Designing a minibinder for a Burkholderia Fis family regulator

The target is a Fis family transcriptional regulator from Burkholderia.

Target sequence: MKPAKKTKGRRPLTREWLLPLPPAHVRDISLKCHMALVALRGNCGHEELLLRLRTSVYLLFVSLDDVRKQAASVELCLEAERVLDACAQRAADGAAWALRDDECAALERVLTAHDTCVATLPRVRLADLWRHVCAFAASGVRAPLALAVARMREHEAGGIAMAAA

Starting binder sequence: MSEEEIRELAEELAEEMGLGEEAIEVLEDMIESMEENGINPRKLSPSQIDGIRKIILVYLEWKNERGIDPHEEAVEIVVEFLKANS

All structures and binding effects described here are predicted by computer, and none has been measured in a laboratory.

What happens when the binder takes the swap Glu65Asp in its third helix? Predicted affinity falls. Glu65 rests against the target's Lys32 and forms salt bridges with its Lys32 and Arg52. Aspartate, one carbon shorter, keeps these interactions and adds a backbone hydrogen bond to target His25, while new hydrogen bonds appear elsewhere, to target Thr55 and His114. The contacts do not explain the loss. The starting design remains the incumbent, the best design so far and the one on which the next variant is built.

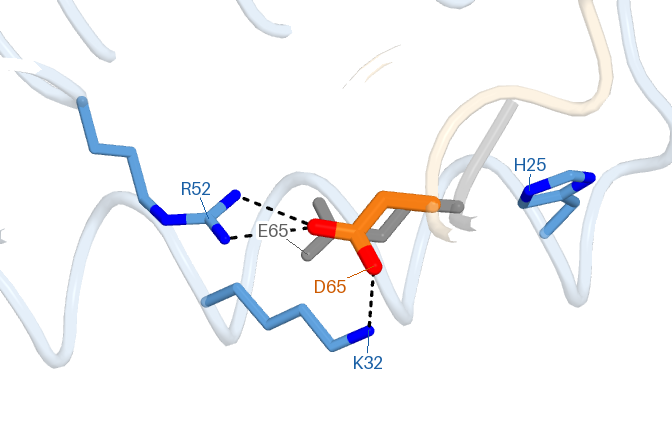
Glu65Asp is shown with the old side chain in gray, the new one in orange, and target residues His25, Lys32 and Arg52 in blue. The close-ups each come from a single predicted structure, whose polar contacts are dashed; the text goes by what most predictions agree on, which may be fewer bonds.

How does Glu65Gln fare at the same position? This variant sends predicted affinity sharply down. Glutamine is about as long as glutamate and still lies against target Lys32, but it is neutral, so the salt bridges give way to a hydrogen bond with target Arg52. The likely lesson is that this positively charged patch favors a negative partner over one that is merely polar. The incumbent keeps Glu65.

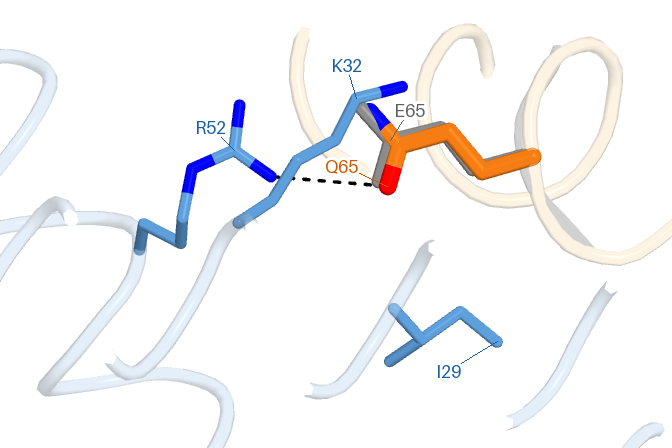
Glu65Gln is shown with target residues Ile29, Lys32 and Arg52.

What does Ala74Phe do in the binder's fourth helix? Predicted affinity falls steeply, and the swap is dropped. The small alanine sits against target Trp130, whereas phenylalanine finds no lasting contact with the target. The binder's Pro70 and Glu73 also lose touch with Trp130. There is probably too little room here for a ring, so that fitting one in disturbs the neighboring residues around the tryptophan.

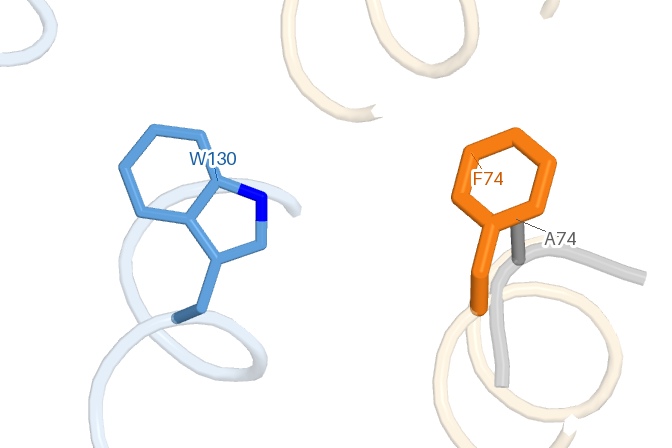
Ala74Phe is shown beside target Trp130.

What follows from Trp62Phe, in the third helix? The result is a fall in predicted affinity. The binder's Trp62 nestles among the target's Leu59, Leu126 and Trp130, and phenylalanine still meets Leu126 and Trp130 but no longer reaches Leu59. The larger double ring appears to fill this hydrophobic patch more completely, so being aromatic is only part of the job. Trp62 stays.

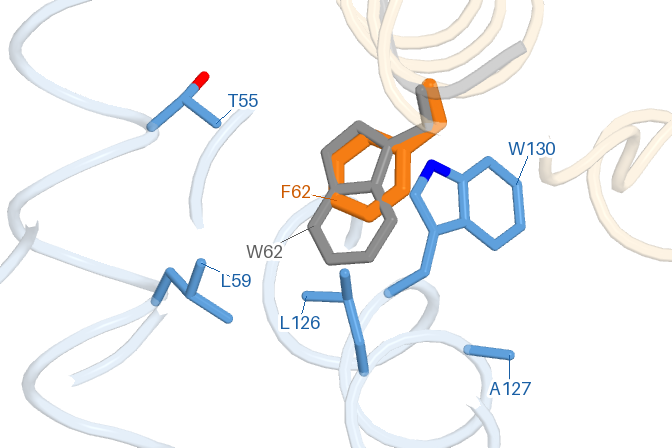
Trp62Phe is shown with target residues Thr55, Leu59, Leu126, Ala127 and Trp130.

How does the design respond to Glu72Ile, early in the fourth helix? Its predicted affinity goes down. Glu72 touches Thr7 in a loop of the target, and isoleucine extends that contact to the loop's Lys8 and Gly9. The wider contact does not account for the result. One possibility is that an acid suits this polar, positively charged stretch better than a hydrophobic side chain does. The incumbent is unchanged.

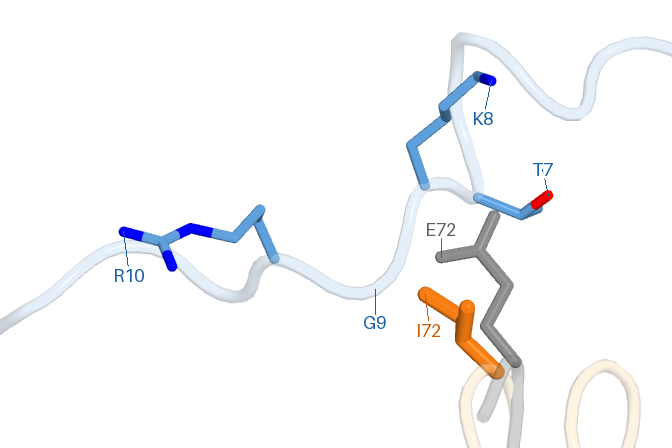
Glu72Ile is shown along target residues Thr7, Lys8, Gly9 and Arg10.

What is the effect of Glu80Gln, farther along that helix? Predicted affinity falls, so Glu80 is retained. The glutamate forms a salt bridge with target Arg131, while the neutral glutamine has no stable partner on the target. Loss of the charge pair is the simplest explanation, although packing also shifts elsewhere, with binder Ile68 coming away from target Leu126.

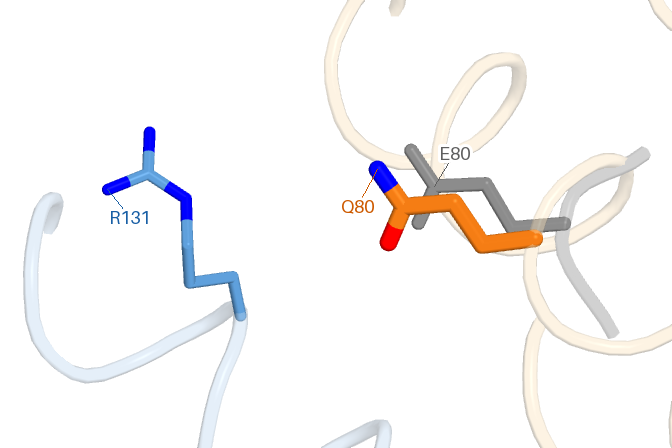
Glu80Gln is shown with target Arg131.

Where does Tyr59Val, in the third helix, leave the design? It brings a large fall in predicted affinity and is set aside. The binder's Tyr59 only grazes target Trp130, and valine actually settles against it, so contacts with the target offer no explanation. The tyrosine may help support the binder's own fold, or valine, which branches close to the backbone, may sit poorly in this helix.

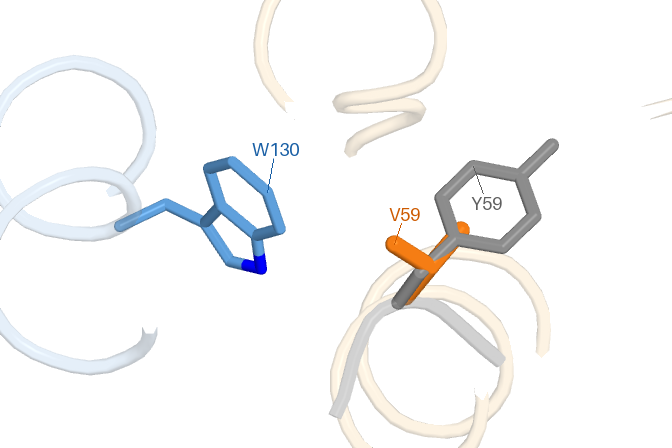
Tyr59Val is shown next to target Trp130.

What comes of Glu61Lys, also in the third helix? Predicted affinity drops sharply. Glu61 forms a salt bridge with target Arg52, and the lysine lies against that same arginine, placing positive charge next to positive charge. The binder's Trp62 and Ile68 also lose contact with target Leu126. Trading attraction for repulsion is probably the main cost, and the incumbent keeps Glu61.

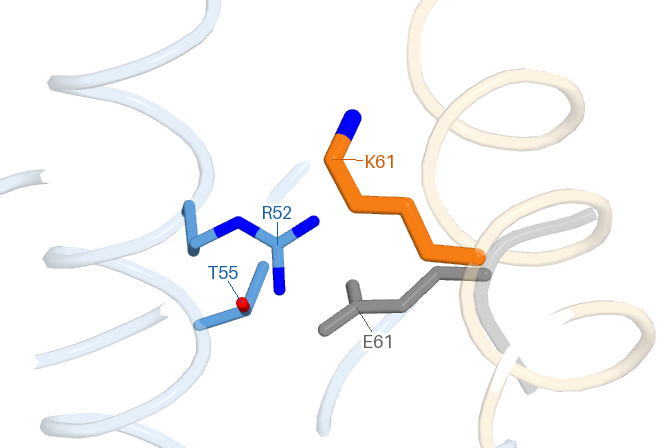
Glu61Lys is shown with target residues Arg52 and Thr55.

How does Pro70Leu fare in the loop between the binder's third and fourth helices? Predicted affinity rises. Proline touches target Trp130, and leucine keeps that contact while reaching target Ala127 as well. Around target Cys134, the binder's Val58 takes over from its Ile55 and Ile77. A longer, more adaptable nonpolar side chain plausibly covers the surface beside the tryptophan better, and removing proline may also let the loop adjust. This variant becomes the incumbent, and Leu70 is carried forward.

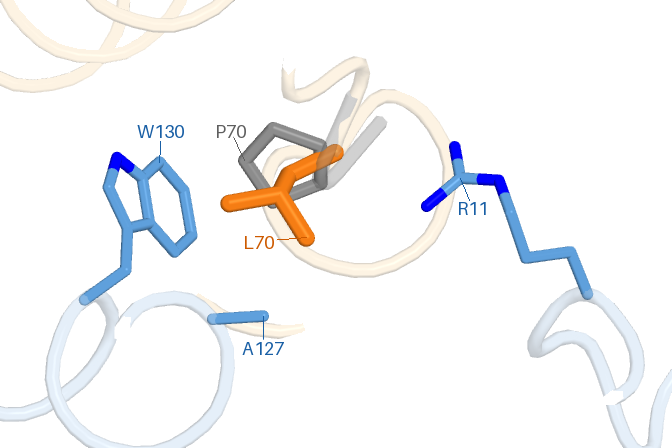
Pro70Leu is shown with target residues Arg11, Ala127 and Trp130.

What does Arg66Val do at the end of the third helix? Against the new incumbent, predicted affinity falls. Arginine and valine each lie against the target's Leu21 and Ile29, and the variant even gains salt bridges elsewhere, so the contacts leave the fall unexplained. Valine's weaker preference for helices could play a part. Arg66 remains in the binder.

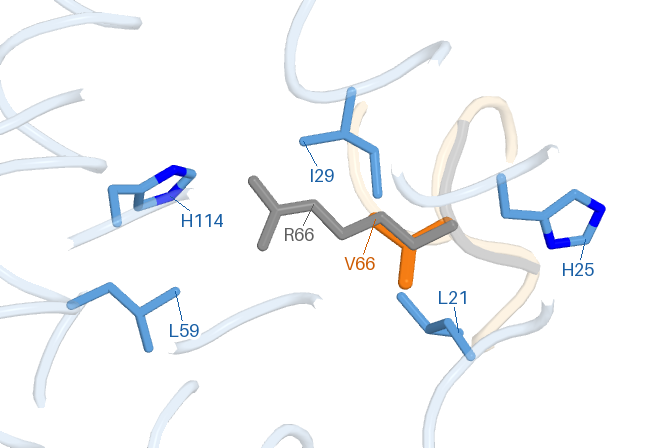
Arg66Val is shown with target residues Leu21, His25, Ile29, Leu59 and His114.

What happens with Glu22Asp, in the binder's second helix? Predicted affinity is essentially unchanged. Neither side chain makes a persistent contact with the target, and the swap preserves the negative charge. A conservative change away from the interface presumably has little to act on. The incumbent stands, with Glu22.

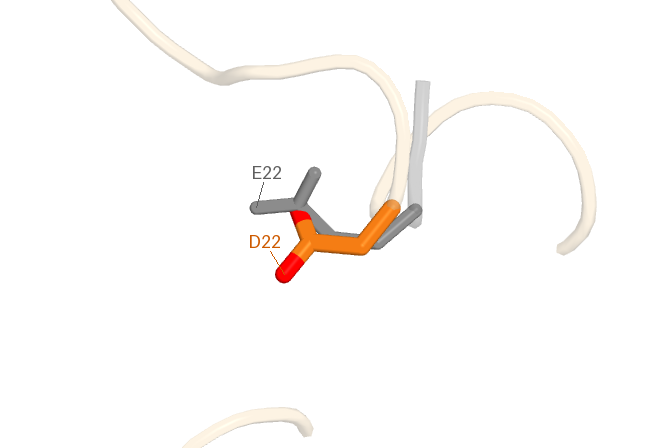
Glu22Asp is shown with no target residue near enough to be drawn.

How does the design take Glu76Gln, in the fourth helix? Predicted affinity holds about level. In the incumbent, Glu76 forms salt bridges with the target's Arg10 and Arg131, and glutamine gives these up without finding a regular partner. New salt bridges appear from binder Glu32 to target Lys5 and from binder Glu73 to target Arg11. These may offset the loss, or the charge at position 76 may simply matter less than the one at position 80. The swap is not kept.

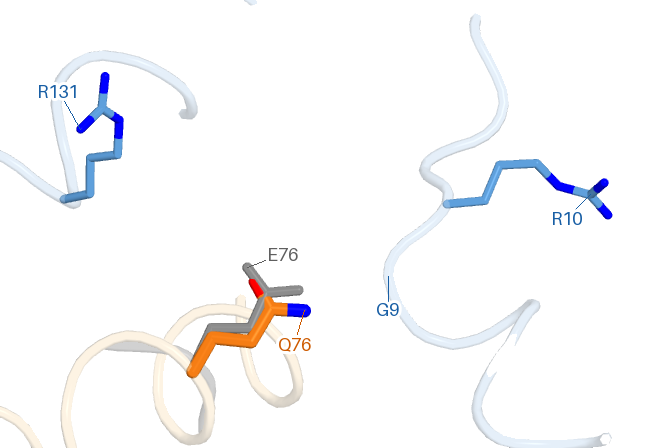
Glu76Gln is shown with target residues Gly9, Arg10 and Arg131.

What is the effect of Ile77Val, one residue along? There is no clear change in predicted affinity. Ile77 leans on target Arg131, and the smaller valine touches both that residue and target Trp130. The position seems to tolerate either branched nonpolar side chain. With nothing gained, the incumbent keeps Ile77.

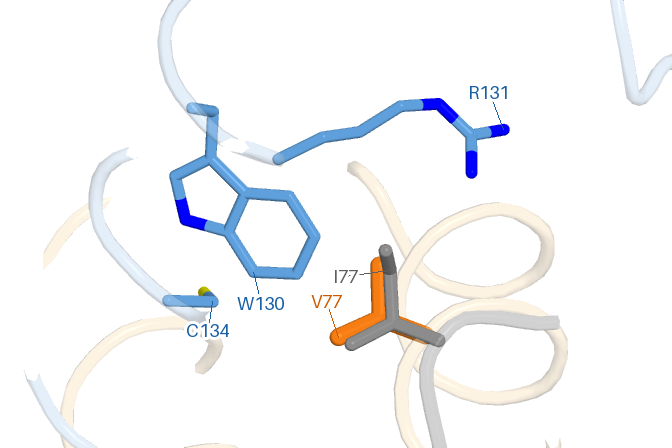
Ile77Val is shown with target residues Trp130, Arg131 and Cys134.

What does Ile68Val do in the loop after the third helix? Predicted affinity falls, and the swap is discarded. Ile68 spans the target's Trp17, Leu126 and Ala127, but valine reaches only Trp17. The extra carbon of isoleucine, dispensable at binder position 77, appears to be needed here to bridge the hydrophobic surface. The same chemical change can carry different costs at different sites.

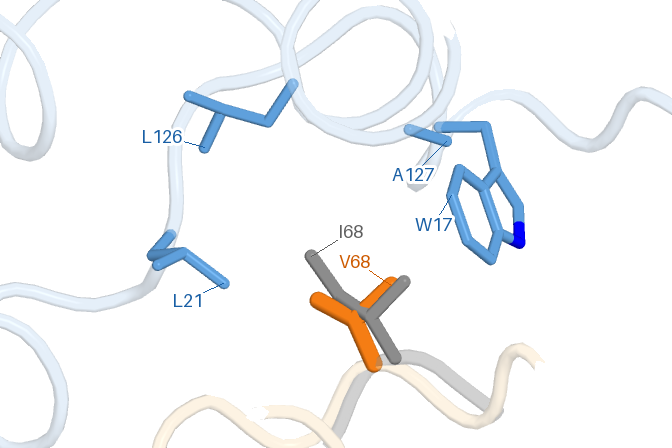
Ile68Val is shown with target residues Trp17, Leu21, Leu126 and Ala127.

Where does Leu70Tyr, in the same loop, leave the design? Predicted affinity falls a long way. Like leucine, tyrosine rests on the target's Ala127 and Trp130, and it adds a hydrogen bond to the backbone of Ala127, so the contacts alone give no reason for the loss. Taken together, proline, leucine and tyrosine suggest a site suited to a medium-sized aliphatic side chain, where a bulky ring with a polar tip fits less comfortably. Leu70 stays.

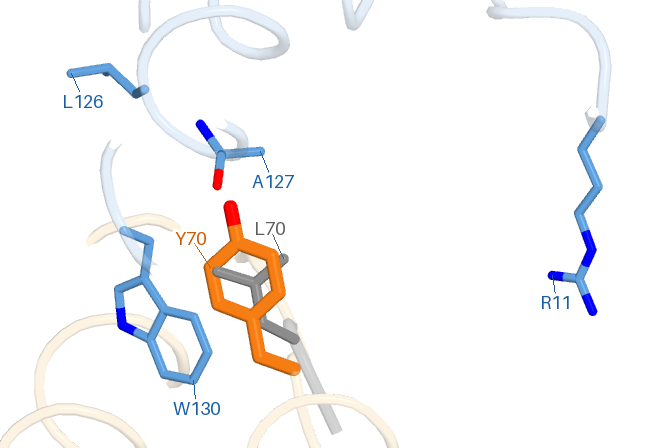
Leu70Tyr is shown with target residues Arg11, Leu126, Ala127 and Trp130.

How does Glu65Asp fare in the third helix of the incumbent carrying Leu70? Predicted affinity rises, and this variant becomes the incumbent. Aspartate preserves the packing against target Lys32 and the salt bridges to target Lys32 and Arg52, and it now touches target Ile29 too. Nearby, binder Glu61 gains a hydrogen bond to target Thr55. The shorter acid may allow a snugger fit in this setting. Yet the same swap lowers predicted affinity in the starting design, where the Thr55 bond also appears, so that bond cannot explain the rise alone. Since the backgrounds differ only at binder position 70, the preferred length of the acid seems to depend on the loop.

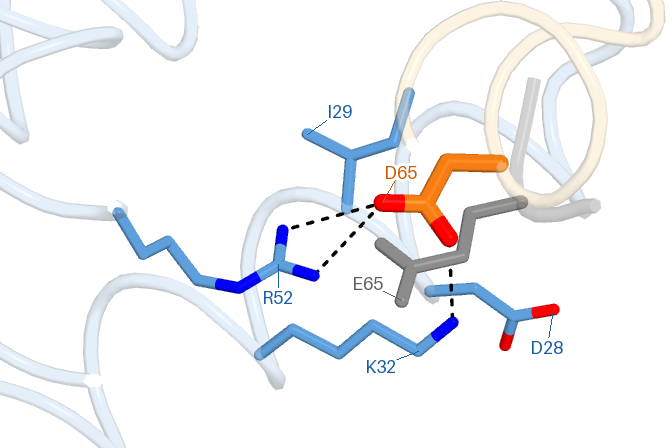
Glu65Asp is shown with target residues Asp28, Ile29, Lys32 and Arg52.

The best design overall combines Pro70Leu and Glu65Asp. Its predicted affinity is far above that of the starting design, and its interface is modelled with confidence.

Final binder sequence: MSEEEIRELAEELAEEMGLGEEAIEVLEDMIESMEENGINPRKLSPSQIDGIRKIILVYLEWKNDRGIDLHEEAVEIVVEFLKANS

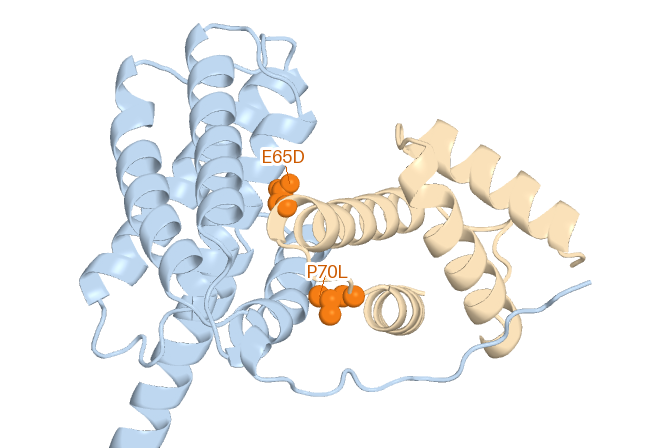
The whole final complex is shown with the target in pale blue, the binder in pale orange, and the changed binder side chains, Asp65 and Leu70, as orange spheres.

For this target, the predictions favor a binder whose third helix, fourth helix and connecting loop fit closely around the target's Trp130 and its hydrophobic neighbors. On the binder, that means a large aromatic tryptophan at position 62, the reach of isoleucine at 68, an aliphatic leucine at 70 and a small alanine at 74, with either isoleucine or valine at 77. The binder's Tyr59, Arg66 and Glu72 are also favored over the replacements tried, for reasons the contacts do not reveal.

Around that core, the predictions favor acids facing the target's positive residues: binder Glu61 toward target Arg52, binder Glu80 toward target Arg131, and an acid at binder position 65 toward target Lys32 and Arg52, preferably aspartate once Leu70 is present. They argue against neutralizing positions 65 or 80, reversing the charge at 61, shrinking 62 or 68, and placing bulky rings at 70 or 74.